Substitutions in an antibody against a phage antirepressor KilAC domain

Our target was the phage antirepressor KilAC domain-containing protein from Eubacteriales, possibly a single domain of it: MNQIASSKNSLLVREVAKVISKSNGIIIGEKRLYEKLRVWGLVFKNSTEPKQFAVEKGYLETVEGTRETSTGVFTYRTTRVTGKGQEYILKRLLKEEEEQLSMLS

We began with this antibody Fv, each chain numbered sequentially: VH: EVQLLESGGGLVQPGGSLRLSCAASGLTFGIKAMTWVRQAPGKGLEWVSGIEGSNGNTYYADSVKGRFTISRDNSKNTLYLQMNSLRAEDTAVYYCAKVVEPLLVFYYWGQGTLVTVSS VL: DIQMTQSPSSLSASVGDRVTITCRSSQGTLYGFAWYQQKPEKAPQSLIYALFVLKSGVPSRFSGSGSGTDFTLTISNLQPEDFATYYCQQERGNLFTFGGGTKVEIK

All structures here came from modelling, and their effects on binding were predicted rather than measured.

The first step paired heavy-chain p.Pro102Lys, in CDR-H3, with light-chain p.Leu30Tyr, in CDR-L1. The proline lay against target Ile26 and Glu97; the leucine had no stable contact. The pair tightened the antibody's predicted hold, and the variant became the parent, our best design so far. Lys102 kept both contacts, adding a salt bridge with Glu97 and a backbone hydrogen bond to target Asn24. Heavy-chain Val100 replaced Tyr108 against target Leu101. Charge pairing plausibly helped, although Tyr30, still without a partner, was not tested separately.

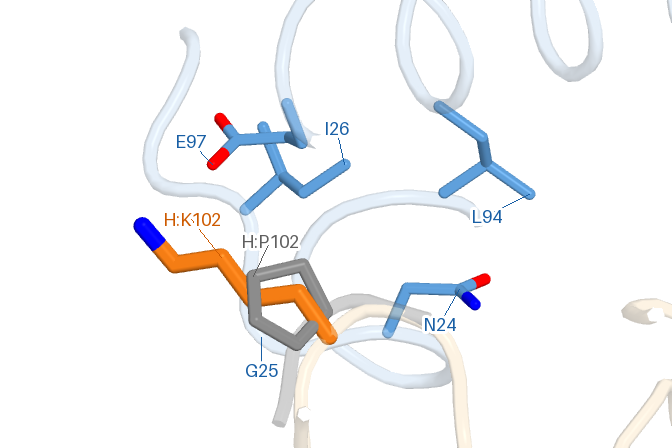
Heavy-chain p.Pro102Lys, with the old side chain gray, the new one orange, and target residues including Asn24, Ile26 and Glu97 blue. Here and below, any dashes link polar atoms that lie close in one sampled model; the discussion ignores those that don't recur across predictions.

Next came light-chain p.Val53Phe, in CDR-L2, where valine rested on target Lys91 and Lys95. Incorporating it was predicted to reduce affinity sharply, so the parent stayed. The ring met Leu94, Lys95 and Glu98 instead, while the backbone hydrogen bonds from light-chain Leu54 and heavy-chain Lys102 disappeared. Its bulk probably shifted the antibody along the helix.

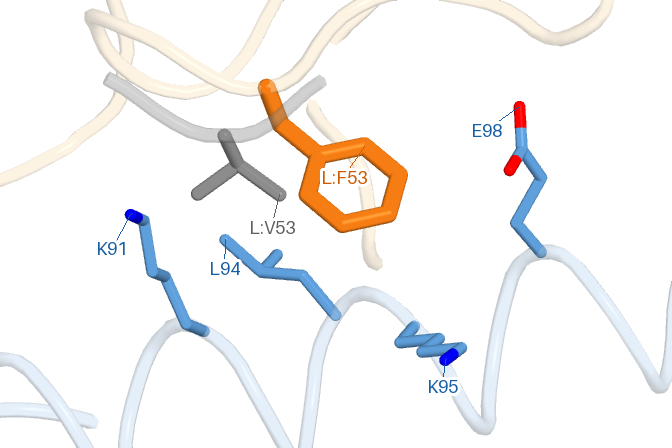
Light-chain p.Val53Phe with target Lys91, Leu94, Lys95 and Glu98.

The third step combined heavy-chain p.Leu27Thr and p.Tyr108Phe with light-chain p.Ser56Asn. Leu27 had no regular partner, Tyr108 grazed target Leu101, and Ser56 hydrogen-bonded to target Lys95 and Glu98. Predicted binding remained comparable, and we kept the parent. Neither new heavy-chain residue engaged the target. Asn56 traded the side-chain bond to Glu98 for packing and kept the other bonds, apparently an even exchange.

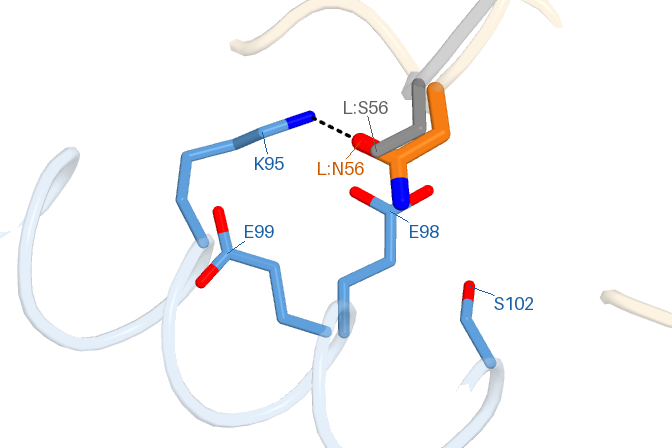
Light-chain p.Ser56Asn near target Lys95, Glu98, Glu99 and Ser102.

Then came heavy-chain p.Glu101Lys and p.Val105Thr, in CDR-H3. The glutamate only brushed target Asn24, and the valine had no lasting contact. Set against the parent, this was an equivalent binder in the model and was not retained. Neither replacement found a partner, which may explain why even a charge reversal mattered little.

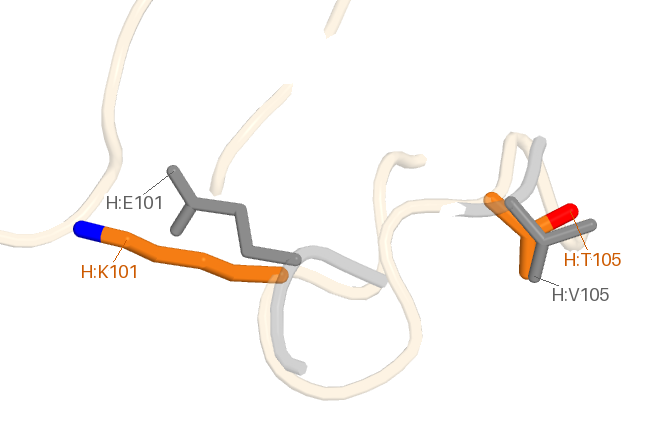
Heavy-chain p.Glu101Lys and p.Val105Thr, with no target residue near enough to draw.

Heavy-chain p.Thr28Ser changed a CDR-H1 threonine that touched target Leu104 and hydrogen-bonded to its backbone. The variant's computed binding paralleled that of the parent, which stayed. Serine lost the packing but kept the bond, suggesting that threonine's methyl group added little.

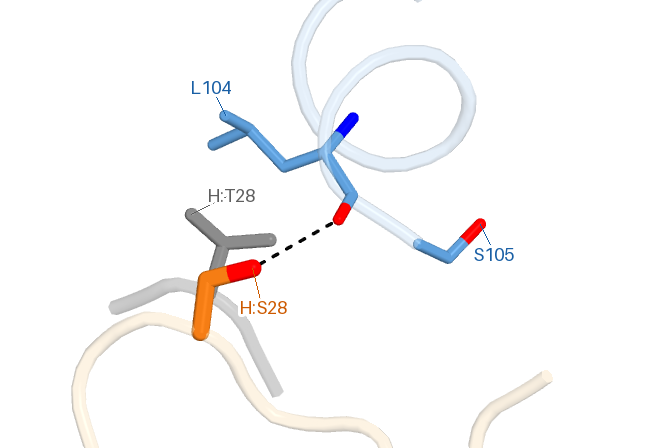
Heavy-chain p.Thr28Ser beside target Leu104 and Ser105.

The sixth step joined heavy-chain p.Leu104Arg and p.Val105Thr with light-chain p.Ser56Asn. The leucine skimmed target Ser23, the valine had no partner, and the serine bonded to target Lys95 and Glu98. Together they left the predicted hold tighter, and all three were carried forward. Arg104 hydrogen-bonded to the Ser23 backbone, Asn56 added a bond to Glu99, and Thr105 stayed clear. Arginine's long reach is a tempting explanation, since the other substitutions had appeared in neutral combinations, but it was not isolated, and neither new bond persisted reliably in later models.

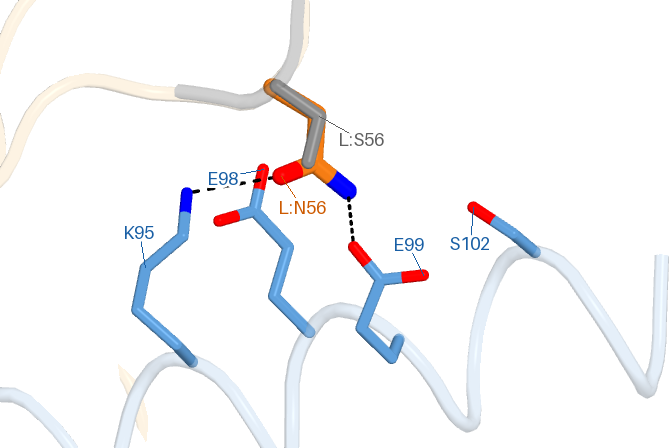
Light-chain p.Ser56Asn with target Lys95, Glu98, Glu99 and Ser102.

We then had heavy-chain p.Leu27Thr and p.Glu101Lys with light-chain p.Gly32Asn. Of the old residues, only Glu101 even grazed the target, at Asn24. Incorporating these was expected to reduce affinity, and the parent stood. The newcomers made only glancing contacts, while heavy-chain Thr28 lost its hydrogen bond and Lys102 lost target Asn24 and Ile26. Replacing a flexible glycine may have disturbed CDR-L1, though the combination leaves that open.

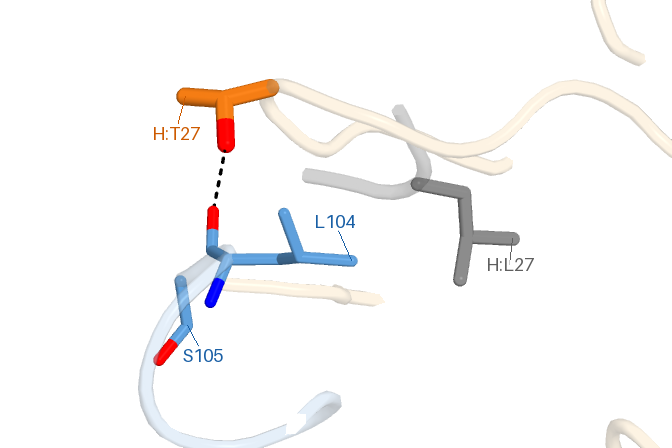
Heavy-chain p.Leu27Thr near target Leu104 and Ser105, with the old binder laid onto the new pose.

Light-chain p.Phe33Leu altered a CDR-L1 residue with no stable target contact. Predicted binding improved, giving us a new parent. Leu33 made no contact either, but light-chain Tyr30 now settled on target Val19 and Ser23, and Tyr31 hydrogen-bonded to target Glu87. The smaller side chain presumably let the loop present its tyrosines better.

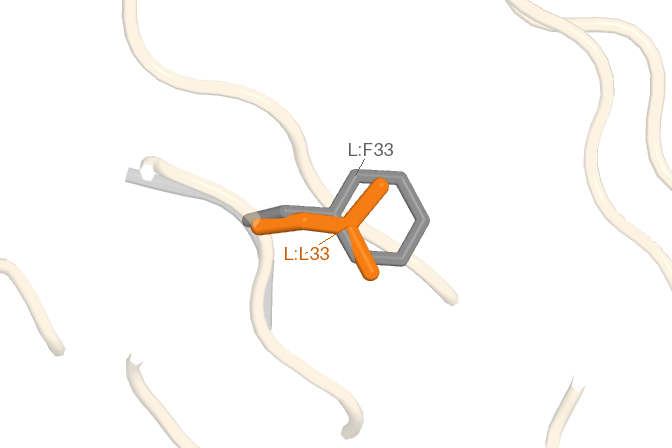
Light-chain p.Phe33Leu, with no target residue close enough to show.

The ninth step brought light-chain p.Leu54Phe and p.Asn56Arg. Leu54 bonded through its backbone to target Lys95, while Asn56 bonded to Lys95 and Glu98. Against the parent, this was a far weaker predicted binder, and it was dropped. The model could not place it reliably, so new contacts were unknown. Two larger side chains may have crowded this close approach, with arginine also facing a like charge on Lys95.

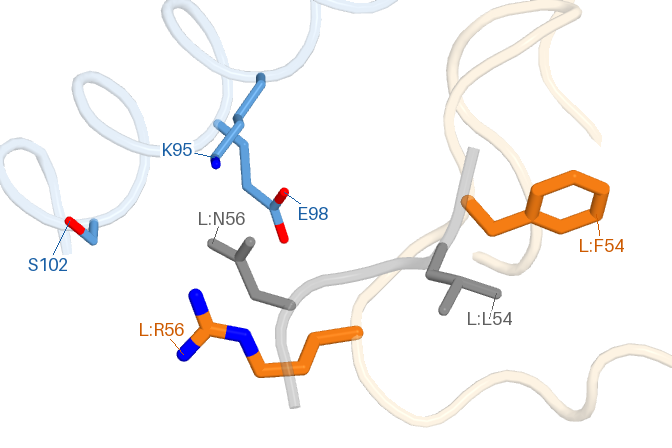
Light-chain p.Leu54Phe and p.Asn56Arg near target Lys95, Glu98 and Ser102.

Heavy-chain p.Phe29Leu and p.Val100Thr then accompanied light-chain p.Tyr31Val. Phe29 covered target Leu104, Val100 met target Leu101, and Tyr31 engaged target Glu87 and Leu90. The variant's computed binding greatly underperformed the parent's, and we set it aside. No trustworthy arrangement emerged. Removing two rings and making a greasy contact polar could each have contributed.

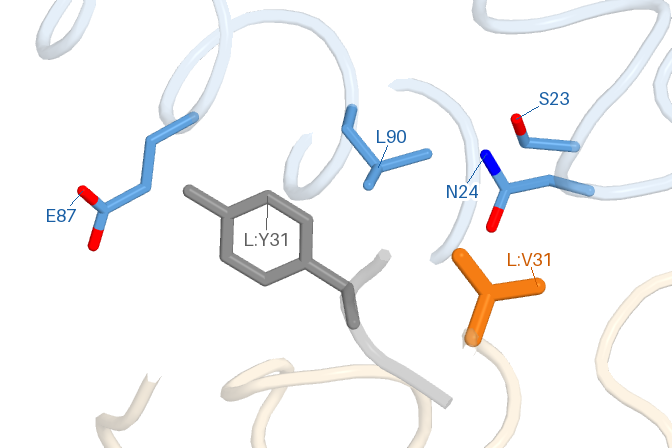
Light-chain p.Tyr31Val with target Ser23, Asn24, Glu87 and Leu90.

Next were heavy-chain p.Leu103Glu and p.Tyr108Ala. Leu103 nestled against target Leu94 and Glu98, and Tyr108 skimmed Leu101. These left the modelled hold much looser, so the parent remained. The docking was uncertain, but a carboxylate would likely sit poorly beside a leucine and the target's glutamates. Losing the tyrosine ring may also have mattered.

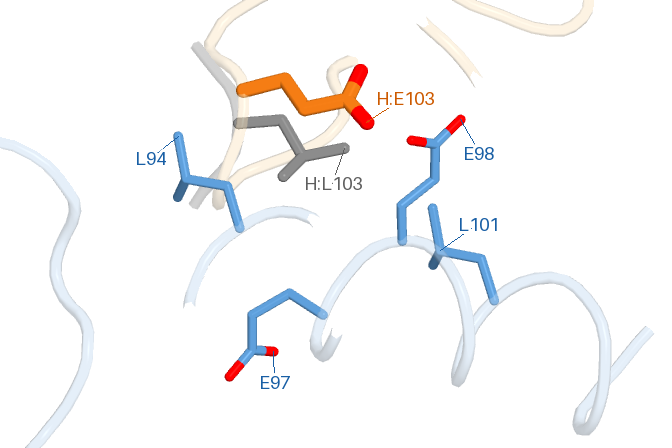
Heavy-chain p.Leu103Glu laid onto the earlier design's pose, with target Leu94, Glu97, Glu98 and Leu101.

The twelfth step combined heavy-chain p.Lys102Tyr and p.Arg104Ile with light-chain p.Asn56Ser. Lys102 held target Asn24, Ile26 and Glu97, Arg104 now only brushed Ser23 and Asn24, and Asn56 bonded to Lys95 and Glu98. Incorporating them was predicted to cut affinity steeply, and none was kept. Tyr102 preserved the packing and backbone bond but not the salt bridge, Ile104 leaned on Asn24, and Ser56 retained only its backbone bond to Glu98. Light-chain Tyr31 also let go of Glu87. The lost polar pairings probably outweighed the added packing.

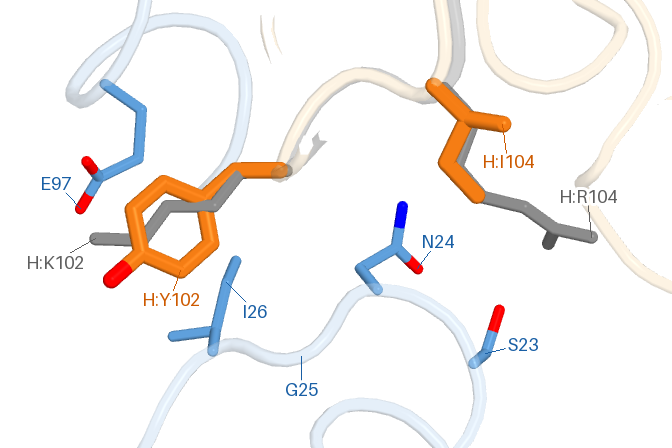
Heavy-chain p.Lys102Tyr and p.Arg104Ile with target Ser23, Asn24, Gly25, Ile26 and Glu97.

Heavy-chain p.Arg104His came with light-chain p.Tyr49Glu and p.Val53Gln. Arg104 lay lightly by target Ser23 and Asn24, framework Tyr49 touched Leu94 and hydrogen-bonded to Glu98, and Val53 rested on Lys91 and Lys95. Predicted binding deteriorated severely, and the parent stayed. No dependable complex was modelled. Putting an acid next to target Glu98 was one plausible cause.

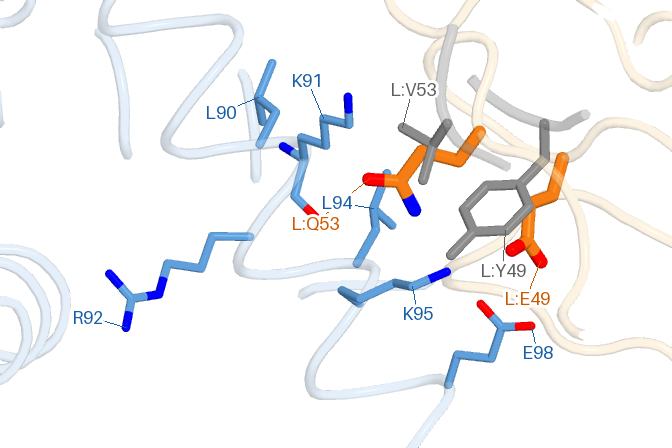
Light-chain p.Tyr49Glu and p.Val53Gln near target Lys91, Leu94, Lys95 and Glu98.

Light-chain p.Phe52Leu and p.Val53Trp followed. The phenylalanine lay across target Glu87 and Lys91, and the valine across Lys91 and Lys95. Beside the parent, this was a much weaker binder by prediction and went no further. Its placement was unresolved, but tryptophan may have crowded the helix as phenylalanine seemed to at position 53.

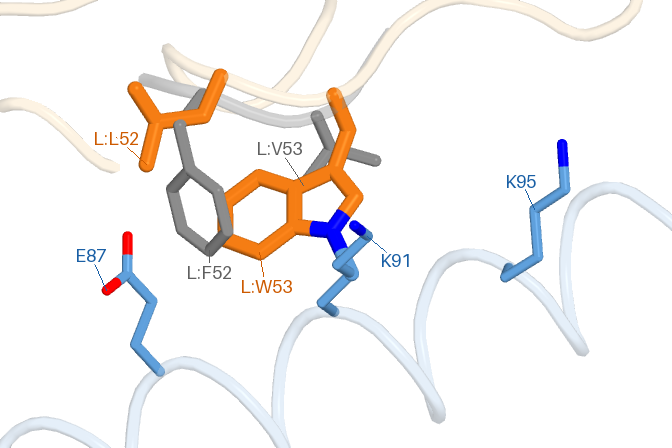
Light-chain p.Phe52Leu and p.Val53Trp with target Glu87, Lys91 and Lys95.

The fifteenth step paired light-chain p.Phe52Gln with p.Lys55Arg. Phe52 covered target Glu87 and Lys91, whereas Lys55 merely grazed Lys95 and Glu98. Computed binding fell far short of the parent's, and the pair was discarded. Arg55 stayed peripheral, Gln52 scarcely reached Glu87, and light-chain Tyr30 lost its packing and Tyr31 its hydrogen bond. The ring may have helped seat both light-chain loops.

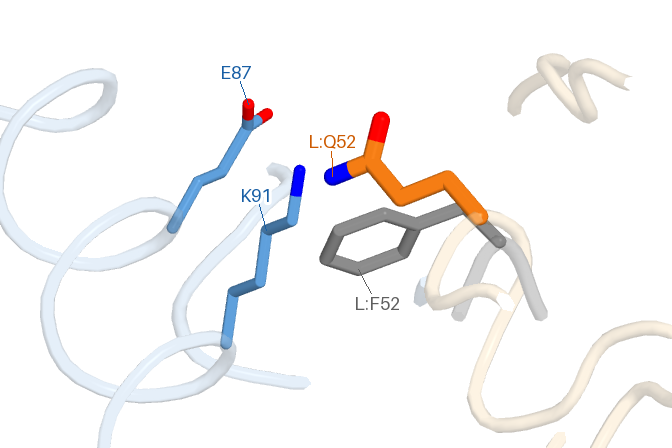
Light-chain p.Phe52Gln beside target Glu87 and Lys91.

Then came heavy-chain p.Leu103Thr and light-chain p.Tyr49Ile, replacing two residues that both pressed on target Leu94 and Glu98. They left the expected hold far looser, and we kept the parent. The model settled on no clear orientation. Shorter, branched side chains probably covered Leu94 poorly, and isoleucine could not supply tyrosine's hydrogen bond.

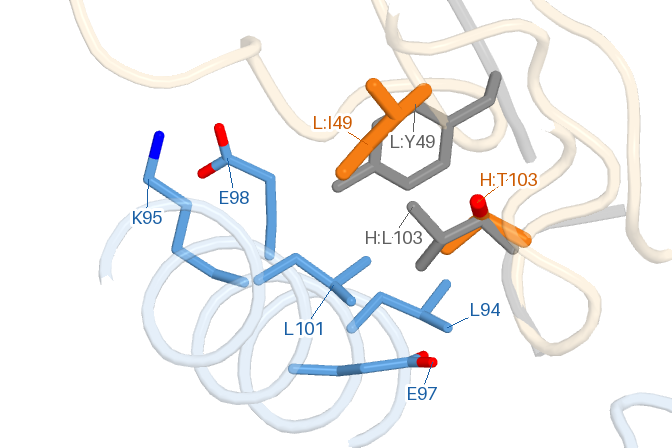
Light-chain p.Tyr49Ile and heavy-chain p.Leu103Thr near target Leu94, Glu97, Glu98 and Leu101.

Heavy-chain p.Arg104Ile was next combined with light-chain p.Phe52Tyr and p.Lys55Gln. Phe52 sat on target Glu87 and Lys91; the other two touched the target only faintly. Incorporating the three was predicted to reduce affinity greatly, so none was adopted. With no reliable structure, contacts could not explain this. The added hydroxyl or the two lost positive charges might have been responsible.

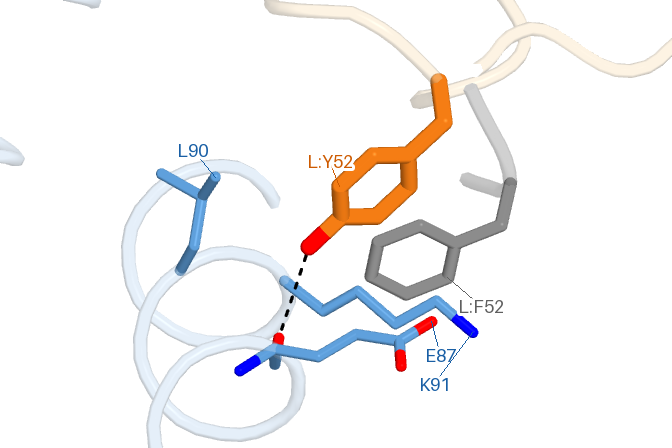
Light-chain p.Phe52Tyr with target Glu87, Leu90 and Lys91.

Another step joined heavy-chain p.Gly26Leu and p.Phe29Leu with light-chain p.Tyr49Leu. Gly26 had no partner, Phe29 lay on target Leu104, and Tyr49 engaged Leu94 and Glu98. Modelled binding deteriorated markedly, leaving the parent in place. Leu26 stayed clear, Leu29 only skimmed Leu101 and Leu104, and Leu49 touched just Glu98, without a hydrogen bond. Light-chain Tyr30 also lost its packing. Leucine seemed a poor substitute for these rings, though their separate effects were unknown.

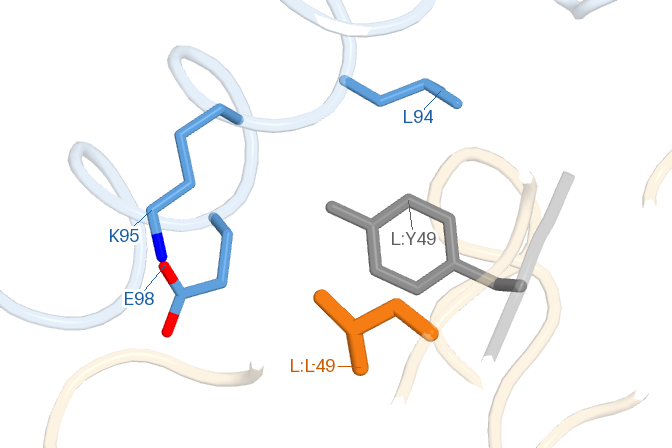
Light-chain p.Tyr49Leu with target Leu94, Lys95 and Glu98.

The best design overall was therefore the parent from step eight. It carried heavy-chain p.Pro102Lys, p.Leu104Arg and p.Val105Thr, and light-chain p.Leu30Tyr, p.Phe33Leu and p.Ser56Asn. It had a confidently modelled interface and was predicted to bind far better than the start: VH: EVQLLESGGGLVQPGGSLRLSCAASGLTFGIKAMTWVRQAPGKGLEWVSGIEGSNGNTYYADSVKGRFTISRDNSKNTLYLQMNSLRAEDTAVYYCAKVVEKLRTFYYWGQGTLVTVSS VL: DIQMTQSPSSLSASVGDRVTITCRSSQGTYYGLAWYQQKPEKAPQSLIYALFVLKNGVPSRFSGSGSGTDFTLTISNLQPEDFATYYCQQERGNLFTFGGGTKVEIK

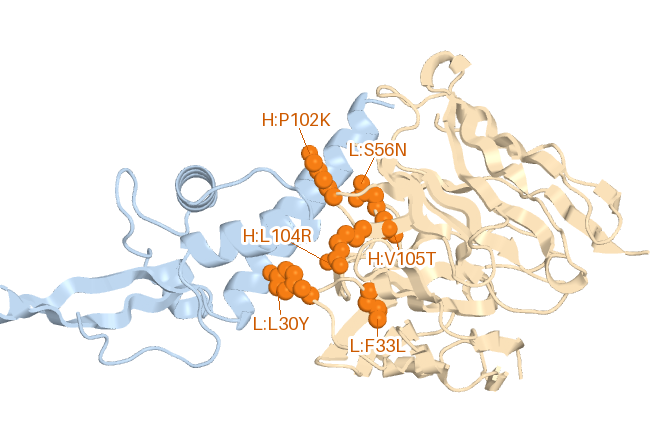
The whole final complex, with the target pale blue, the binder pale orange and the side chains that differ from the start as orange spheres.

So what did this target want? The predictions favored covering its helical face from Glu87 to Leu104 with nonpolar side chains and well-placed polar groups. On the heavy chain, that meant Phe29 on target Leu104, Val100 on Leu101, Leu103 on Leu94, Tyr107 bonding to Glu98, and positively charged Lys102 beside Glu97. Threonine or serine served at position 28, and arginine was the preferred residue among the combinations tried at 104.

On the light chain, they favored Tyr31 bonding to target Glu87, Tyr49 bonding to Glu98, Phe52 and a compact Val53 against Lys91, and a small polar residue at 56, with the Leu54 backbone free to reach Lys95. Leucine at 33 appeared to help indirectly, bringing Tyr30 onto target Val19 and Ser23.

They disfavored bulk at light-chain 53, acids facing target Glu97 and Glu98, and stripping away the contacting aromatic rings. Only the first of those cautions rested on a substitution tested alone; the others were inferred from combinations.